# A nanobody against an Oscillatoriales peptidylprolyl isomerase

The surface this nanobody covers on its target, a peptidylprolyl isomerase from Oscillatoriales, is a stretch of β-strands bordered by helices and loops, where exposed nonpolar side chains lie among charged ones. Every structure and every effect on binding described here comes from computation rather than experiment.

Target sequence: MANPFLTVNDEPIILGQALKYLQAAGKLQPMVTDILREYILDRELQSRTDLEIPPASIEQSVVNFRLERNLSDPQAFQQWLESNRMTYEAFHQQIVSGFKREKLKLSIVQPQLEEYFQQRKPALDAVVLSRISLNDYELAETLVSRLKEQESRFEELAREHSITNERSFGGMMGAVGWSTIPDNLKVILQQTPPGQIVGPMEVEGGWCIFRVDEFLEASLDNPQVKQRLQNELFDQWLNQQLQSAKITLNIQE

Starting binder sequence: QVQLVESGGGLVQPRGSLRLSCAASGFTFSSAAMSWYRQAPGKEREMVSTILRSGSTANYSDSVKGRFTISRDNAKNTVYLHMNSLKPEDTAVYYCNAYSPGISPWGQGTQVTVSS

Folding the sequences together gives this model.
């Protein structure tokens, strides 16, 4: 007799049936993936002897945890542990485990991070771009001339003449990822100093004048970019571990 | 964690003024272009104003040009929207957005209500 995973109004649900419910809901595969990732991490942590965590780092994390939850009072902290059915040793080991998992992750990704960033940079970089869209080439040439002679402002001409929605913002499209810009236009725009225009250019049955407003370059000094790329590299490593393993899903009725 | 928190909204009479603030954390604020958007009931979210990283270039929608001023203080990681000559049509939830390479976070919004 298998132990129930859940009990609903005294009706037992064993783990096999619960998995079938997840499968029917289309949610089994994401859960299996999470299980496998935890398995890979656990196996790697068990094999590593180089993941020592300085005791001071652990102590500071405990202090921070208690401060964040208003558990600075030792009695309050002890009651919190008891209400969570946890010894201090179990709590401490969860903190240590978290540090070891992070150290493992960094040891795997750090050697590759700079090269990976350079590979990913073109997809992360963006440009703030403005546009005047027109149906008429002769009008486009006239407007380019007026812009180059500084007789009119780009924003004024966009509002007056452009046929696309951003005309109400003086032509500003906002930040545009380089991956969404056709390669021939990308090369030209990347060589165009901010404030200068490109055009007229034929764009699918019409004519466009572009202005480069600002280049937005990704940097590893941005903590969010760094963390995103570390996560991507770590995910790649986990997937490689999974691909090298023989995995069989066995759900029994 | 990456966070944008708007404040400064409220109820105001026509032709009144408000200053909205958006405090940013968890990313390099000075590397981002910052925007204000708004969404009136039953309407699509629309861009109100954008300010580039240096603060020297700002764009405005036609509906607010001349009445609203966007500014930023990179030392305080904050972008502002100074709203003057408010009209009932300006009633909306105002959202702060950042565009930083790799992330584009949104705030939860602040309500501005201009009585009719």

Numbering runs sequentially along each chain, without an antibody scheme. At the outset, the binder's CDR2 lies against target V128, M172 and D213 to L216, while nearby framework residues meet target R159, S168 and F169. CDR3 reaches target A175, L216 to A218, N222, Q224 and R228. Each variant is made from the best design so far, called the parent.

## 1. Y99D

Provided Y99D is present, the binder's hold on the target is predicted to loosen greatly. In the parent, this CDR3 tyrosine rests against target A175, whereas the variant cannot be placed reliably on the target. Aspartate probably covers that nonpolar spot poorly, and its charge is costly to withdraw from water. Y99 stays.

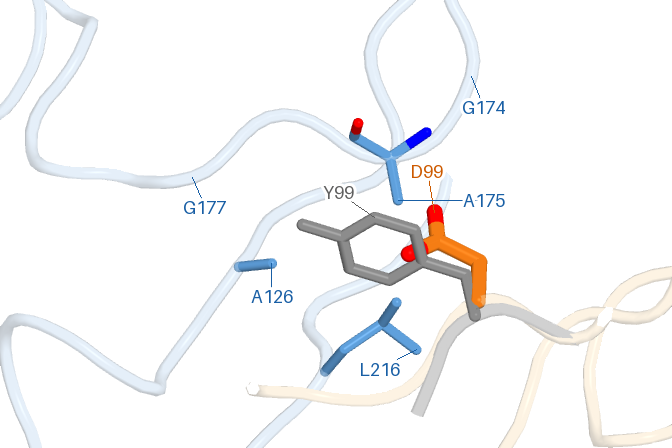
Y99D is laid onto the parent's pose near target A126, A175 and L216, with the old side chain gray, the new one orange and target residues blue. These views use one predicted model apiece and draw its polar contacts as dashes; only those that persist from model to model count as bonds in the text.

## 2. T28H

Applied to this binder, T28H is predicted to be detrimental to binding. T28, in CDR1, only grazes target D221, N222 and P223, and the histidine variant has no dependable pose. Such faint contacts do not explain the loss. The swap is dropped.

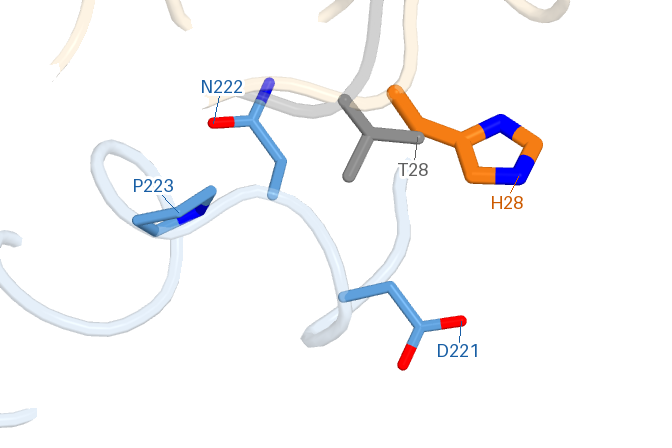
T28H is shown beside target D221, N222 and P223.

## 3. Y99N and P101W

Here is the call for Y99N with P101W: predicted binding is sharply down. The pair removes both the tyrosine on target A175 and the CDR3 proline lying against target L216, E217 and A218, and no convincing complex emerges. Lost aromatic contact, crowding by tryptophan or both could be responsible. Neither swap is kept.

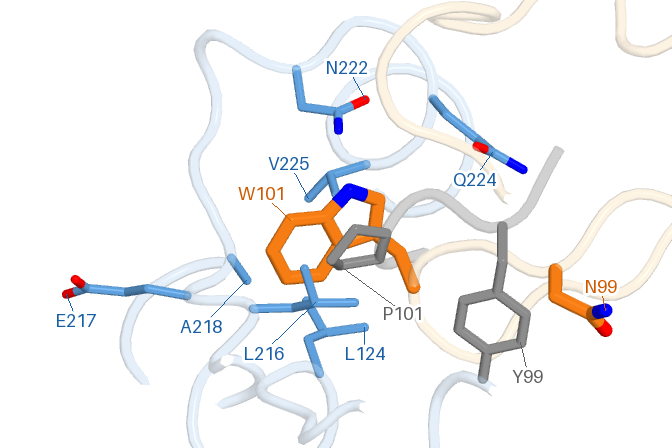
The Y99N and P101W variant is shown with target L124, L216, E217 and A218.

## 4. S54T and P101A

Upon swapping in S54T and P101A, the complex is expected to form less readily. S54, in CDR2, has no consistent partner in the parent, while P101 touches target L216 to A218. The variant's placement is uncertain, so the new contacts are unknown and the loss cannot be assigned to either swap. Both are discarded.

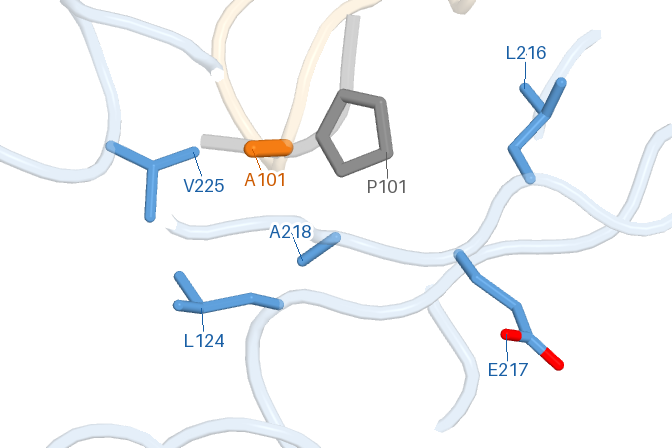
P101A is shown among target L124, L216, E217, A218 and V225.

## 5. S54I

Judged against the parent, the S54I variant's modelled hold on the target is looser. The serine has no steady contact to lose, and the variant gives no reliable pose, so contacts leave the result unexplained. One possibility is that a larger, greasy side chain is ill suited to this peripheral position. Serine remains.

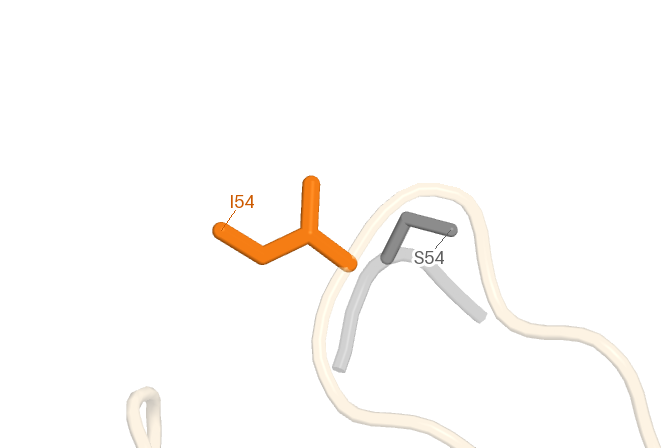
S54I is shown with no target residue close enough to be drawn.

## 6. S31I and I103F

The form of the binder carrying S31I and I103F is predicted to grip the target more tightly. In CDR3, I103 lies against target Q224, and phenylalanine extends that contact to N222. In CDR1, residue 31 only brushes target L216 and N222 as serine, and S219 as well as isoleucine. Elsewhere, binder N59 gains a hydrogen bond to the backbone of target F169, binder K65 settles against target R159, and binder P101 meets target D125.

A flat aromatic ring can lie well against side-chain amides, which offers a plausible source of the gain, but neither swap is tested alone. Both pass into the new parent.

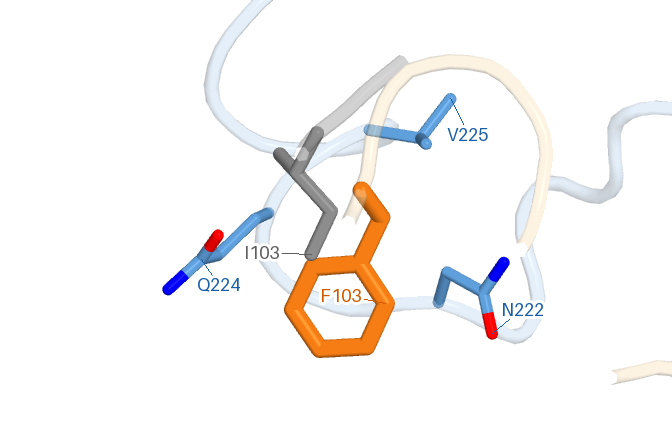
I103F is shown with target N222, Q224 and V225.

## 7. T50V

With T50V present, the binder's hold is expected to stay about the same. This CDR2 residue touches target M172 as either threonine or valine. The two are nearly alike in shape, which suggests that fit matters more here than the hydroxyl does. The parent keeps T50.

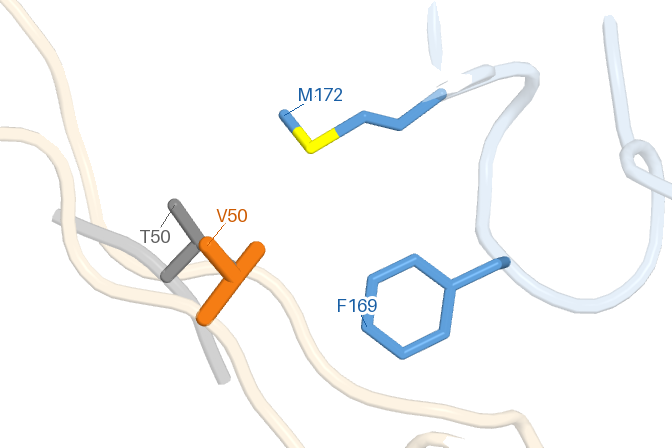
T50V is shown next to target F169 and M172.

## 8. P101G

Applied to this parent, P101G is predicted to be beneficial for binding. Proline presses against target D125, L216, E217 and A218, whereas glycine merely skims L124, L216 to A218 and V225. Its neighbour, binder G102, however, gains a backbone-to-backbone hydrogen bond with target L124.

Proline restricts the backbone and glycine frees it, so CDR3 probably relaxes into a shape that allows this bond, repaying the lost side-chain contact. G101 is carried forward.

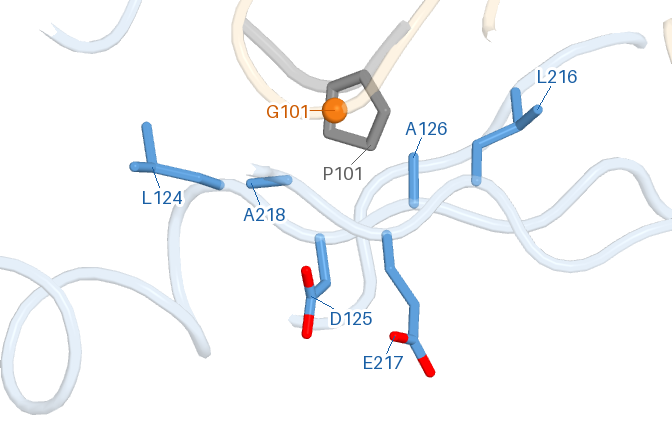
P101G is shown with target L124 to A126 and L216 to A218.

## 9. Y99V and G102D

The call for Y99V with G102D is that computed binding falls steeply. In the current parent, Y99 covers target A126, A175 and L216, and the backbone of G102 hydrogen-bonds to target L124 and R228. The variant finds no trustworthy pose. Valine may be too short to span the nonpolar patch, and aspartate may distort the loop, but their effects cannot be separated. The parent stands.

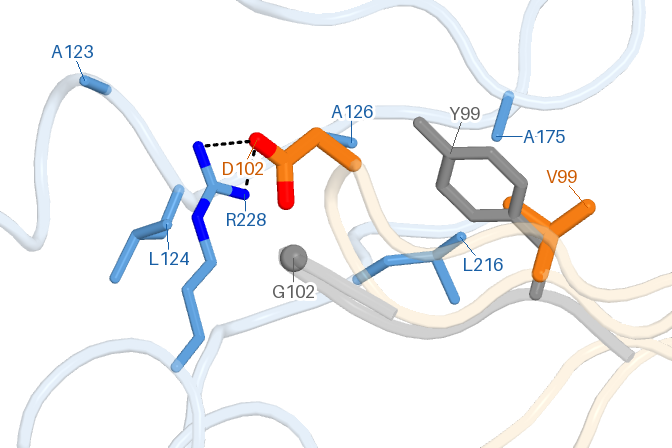
Y99V and G102D are shown with target L124, A126, A175, L216 and R228.

## 10. L52F

Upon L52F, the complex is predicted to form far less readily. This CDR2 leucine nestles against target V128, D213 and E214, and with phenylalanine the binder no longer has a well-defined position. Since both residues are hydrophobic, the likely problem is shape: a broad, rigid ring may not fit where a branched chain does. L52 is retained.

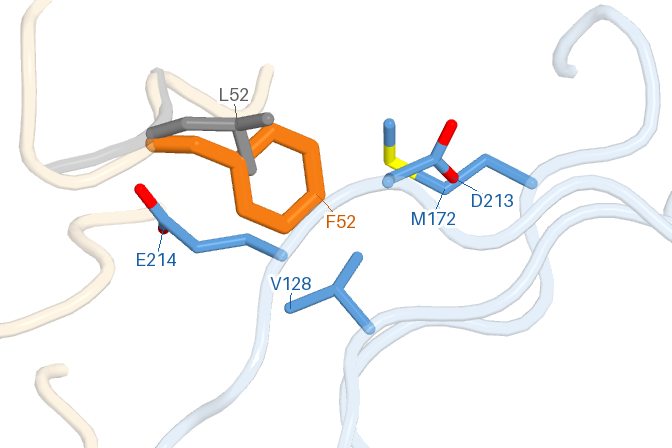
L52F is overlaid on the parent's pose beside target V128, M172, D213 and E214.

## 11. G102R

Judged against the parent, the G102R variant's predicted hold is much looser. Glycine bonds through its backbone to target L124 and R228, and no reliable arrangement is found with arginine. A long cationic side chain could crowd this close approach, and might also be repelled by target R228. The swap is set aside.

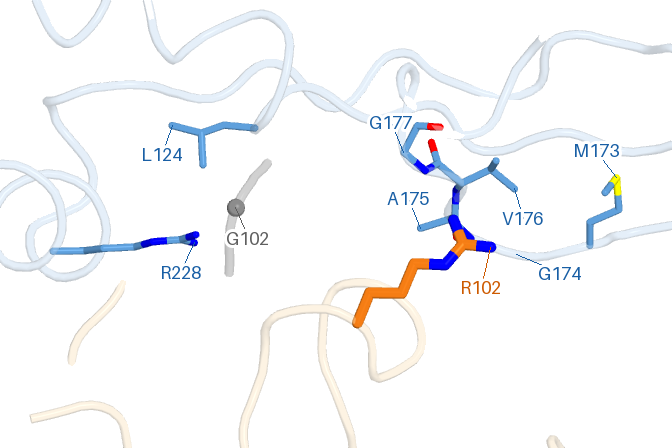
G102R is laid onto the parent's pose near target L124, A175 and R228.

## 12. G102P

The G102P form of the binder is expected to grip the target far less tightly. The parent's backbone bonds to target L124 and R228 are again at stake, and the variant's pose is unresolved. Proline lacks an amide hydrogen and stiffens the chain. Taken with the arginine result, this suggests that the position depends on glycine's small size and backbone freedom. G102 stays.

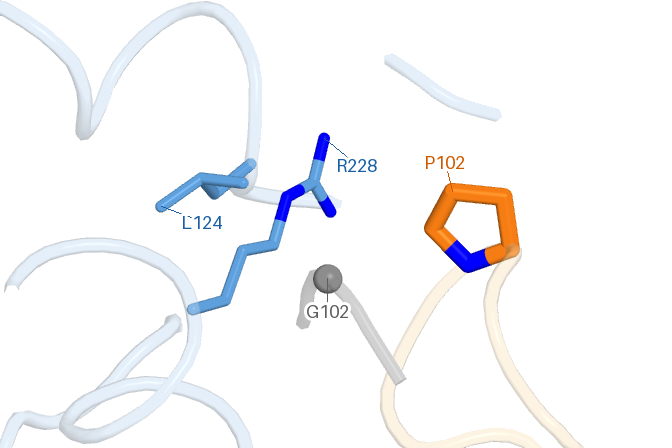
G102P is superimposed on the parent's pose with target L124 and R228.

## 13. S54W

Provided S54W is present, the modelled hold on the target loosens greatly. In this parent, S54 just brushes target E214, and the tryptophan variant cannot be positioned with confidence. Losing so slight a contact hardly explains the drop. As with isoleucine, hydrophobic bulk may disturb CDR2, where the adjacent binder R53 forms a salt bridge with target E214. The parent is unchanged.

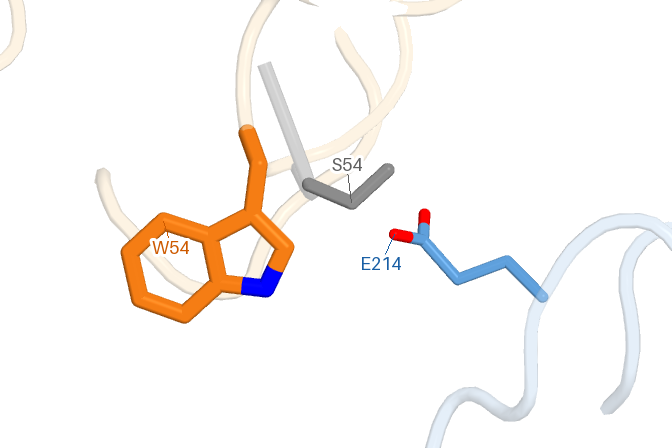
S54W is laid onto the parent's pose beside target E214.

## 14. N59Y

Applied to this binder, N59Y is predicted to benefit binding. The CDR2 asparagine touches target F169 and M172 and hydrogen-bonds to the F169 backbone. Tyrosine gives up that bond but keeps both contacts, and it reaches target D213, touching it and forming a hydrogen bond. Nearby, binder M47 gains contact with target M172, while binder T50 loses contact with target F169.

Tyrosine seems to suit this mixed surface, offering a ring to the nonpolar residues and a hydroxyl to the acid beyond them. Y59 joins the parent.

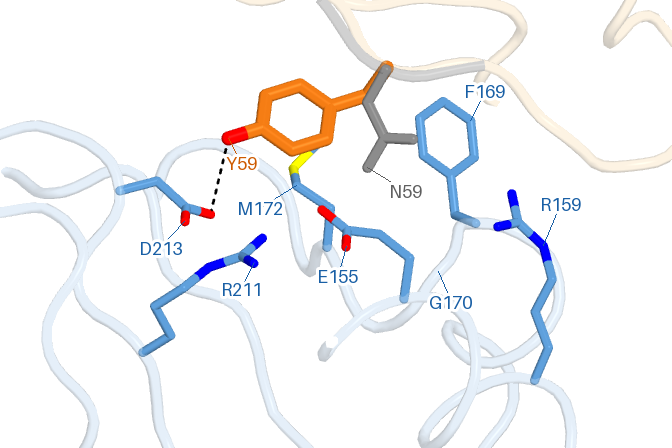
N59Y is shown with target R159, F169, M172, R211 and D213.

## 15. S54D

Here is the call for S54D: predicted binding is essentially flat. Serine grazes target E214, and aspartate makes no lasting contact. Tolerance of a small charged residue fits the inference that hydrophobic bulk is what troubles this position. S54 is kept.

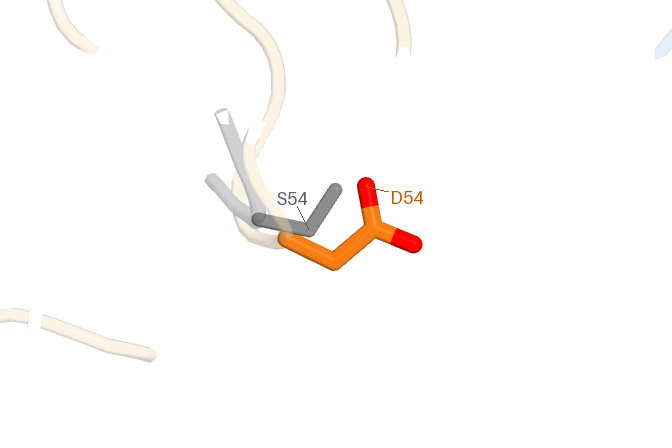
S54D is shown with no target residue near enough to be drawn.

## What the target wants from a binder

The best design carries S31I, N59Y, P101G and I103F. It is predicted to bind far better than the starting nanobody, with moderate confidence in the modelled interface.

Final binder sequence: QVQLVESGGGLVQPRGSLRLSCAASGFTFSIAAMSWYRQAPGKEREMVSTILRSGSTAYYSDSVKGRFTISRDNAKNTVYLHMNSLKPEDTAVYYCNAYSGGFSPWGQGTQVTVSS

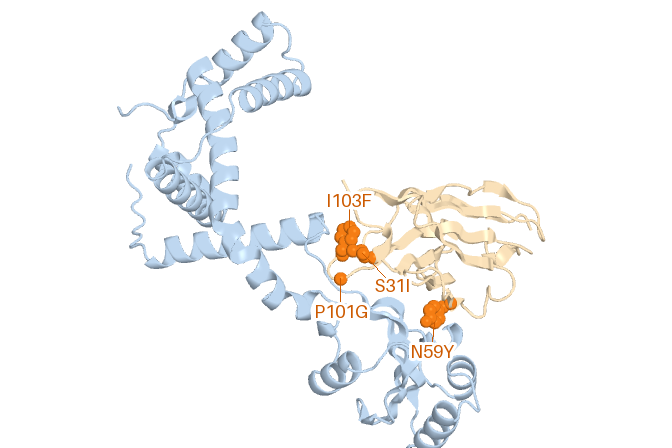
The whole final complex is shown with the target pale blue, the binder pale orange and the side chains that differ from the start as orange spheres.

In CDR2, the predictions favor leucine at 52 against target V128, and tyrosine at 59 spanning target F169, M172 and D213. Threonine or valine serves at binder position 50. Salt bridges from binder R53 to target E214 and from binder D62 to target R159 are present at both start and finish, although no variant tests them.

In CDR3, they favor tyrosine at 99 over target A126, A175 and L216, and glycines at 101 and 102, which appear to let the loop bond to the backbone of target L124. Phenylalanine at 103, against target Q224, is supported only together with binder I31.

The predictions argue against aspartate at binder position 99, arginine or proline at 102, phenylalanine at 52, histidine at 28 and bulky hydrophobic residues at 54. Overall, they favor aromatic rings where the target offers a surface to cover, and glycine where the two backbones meet.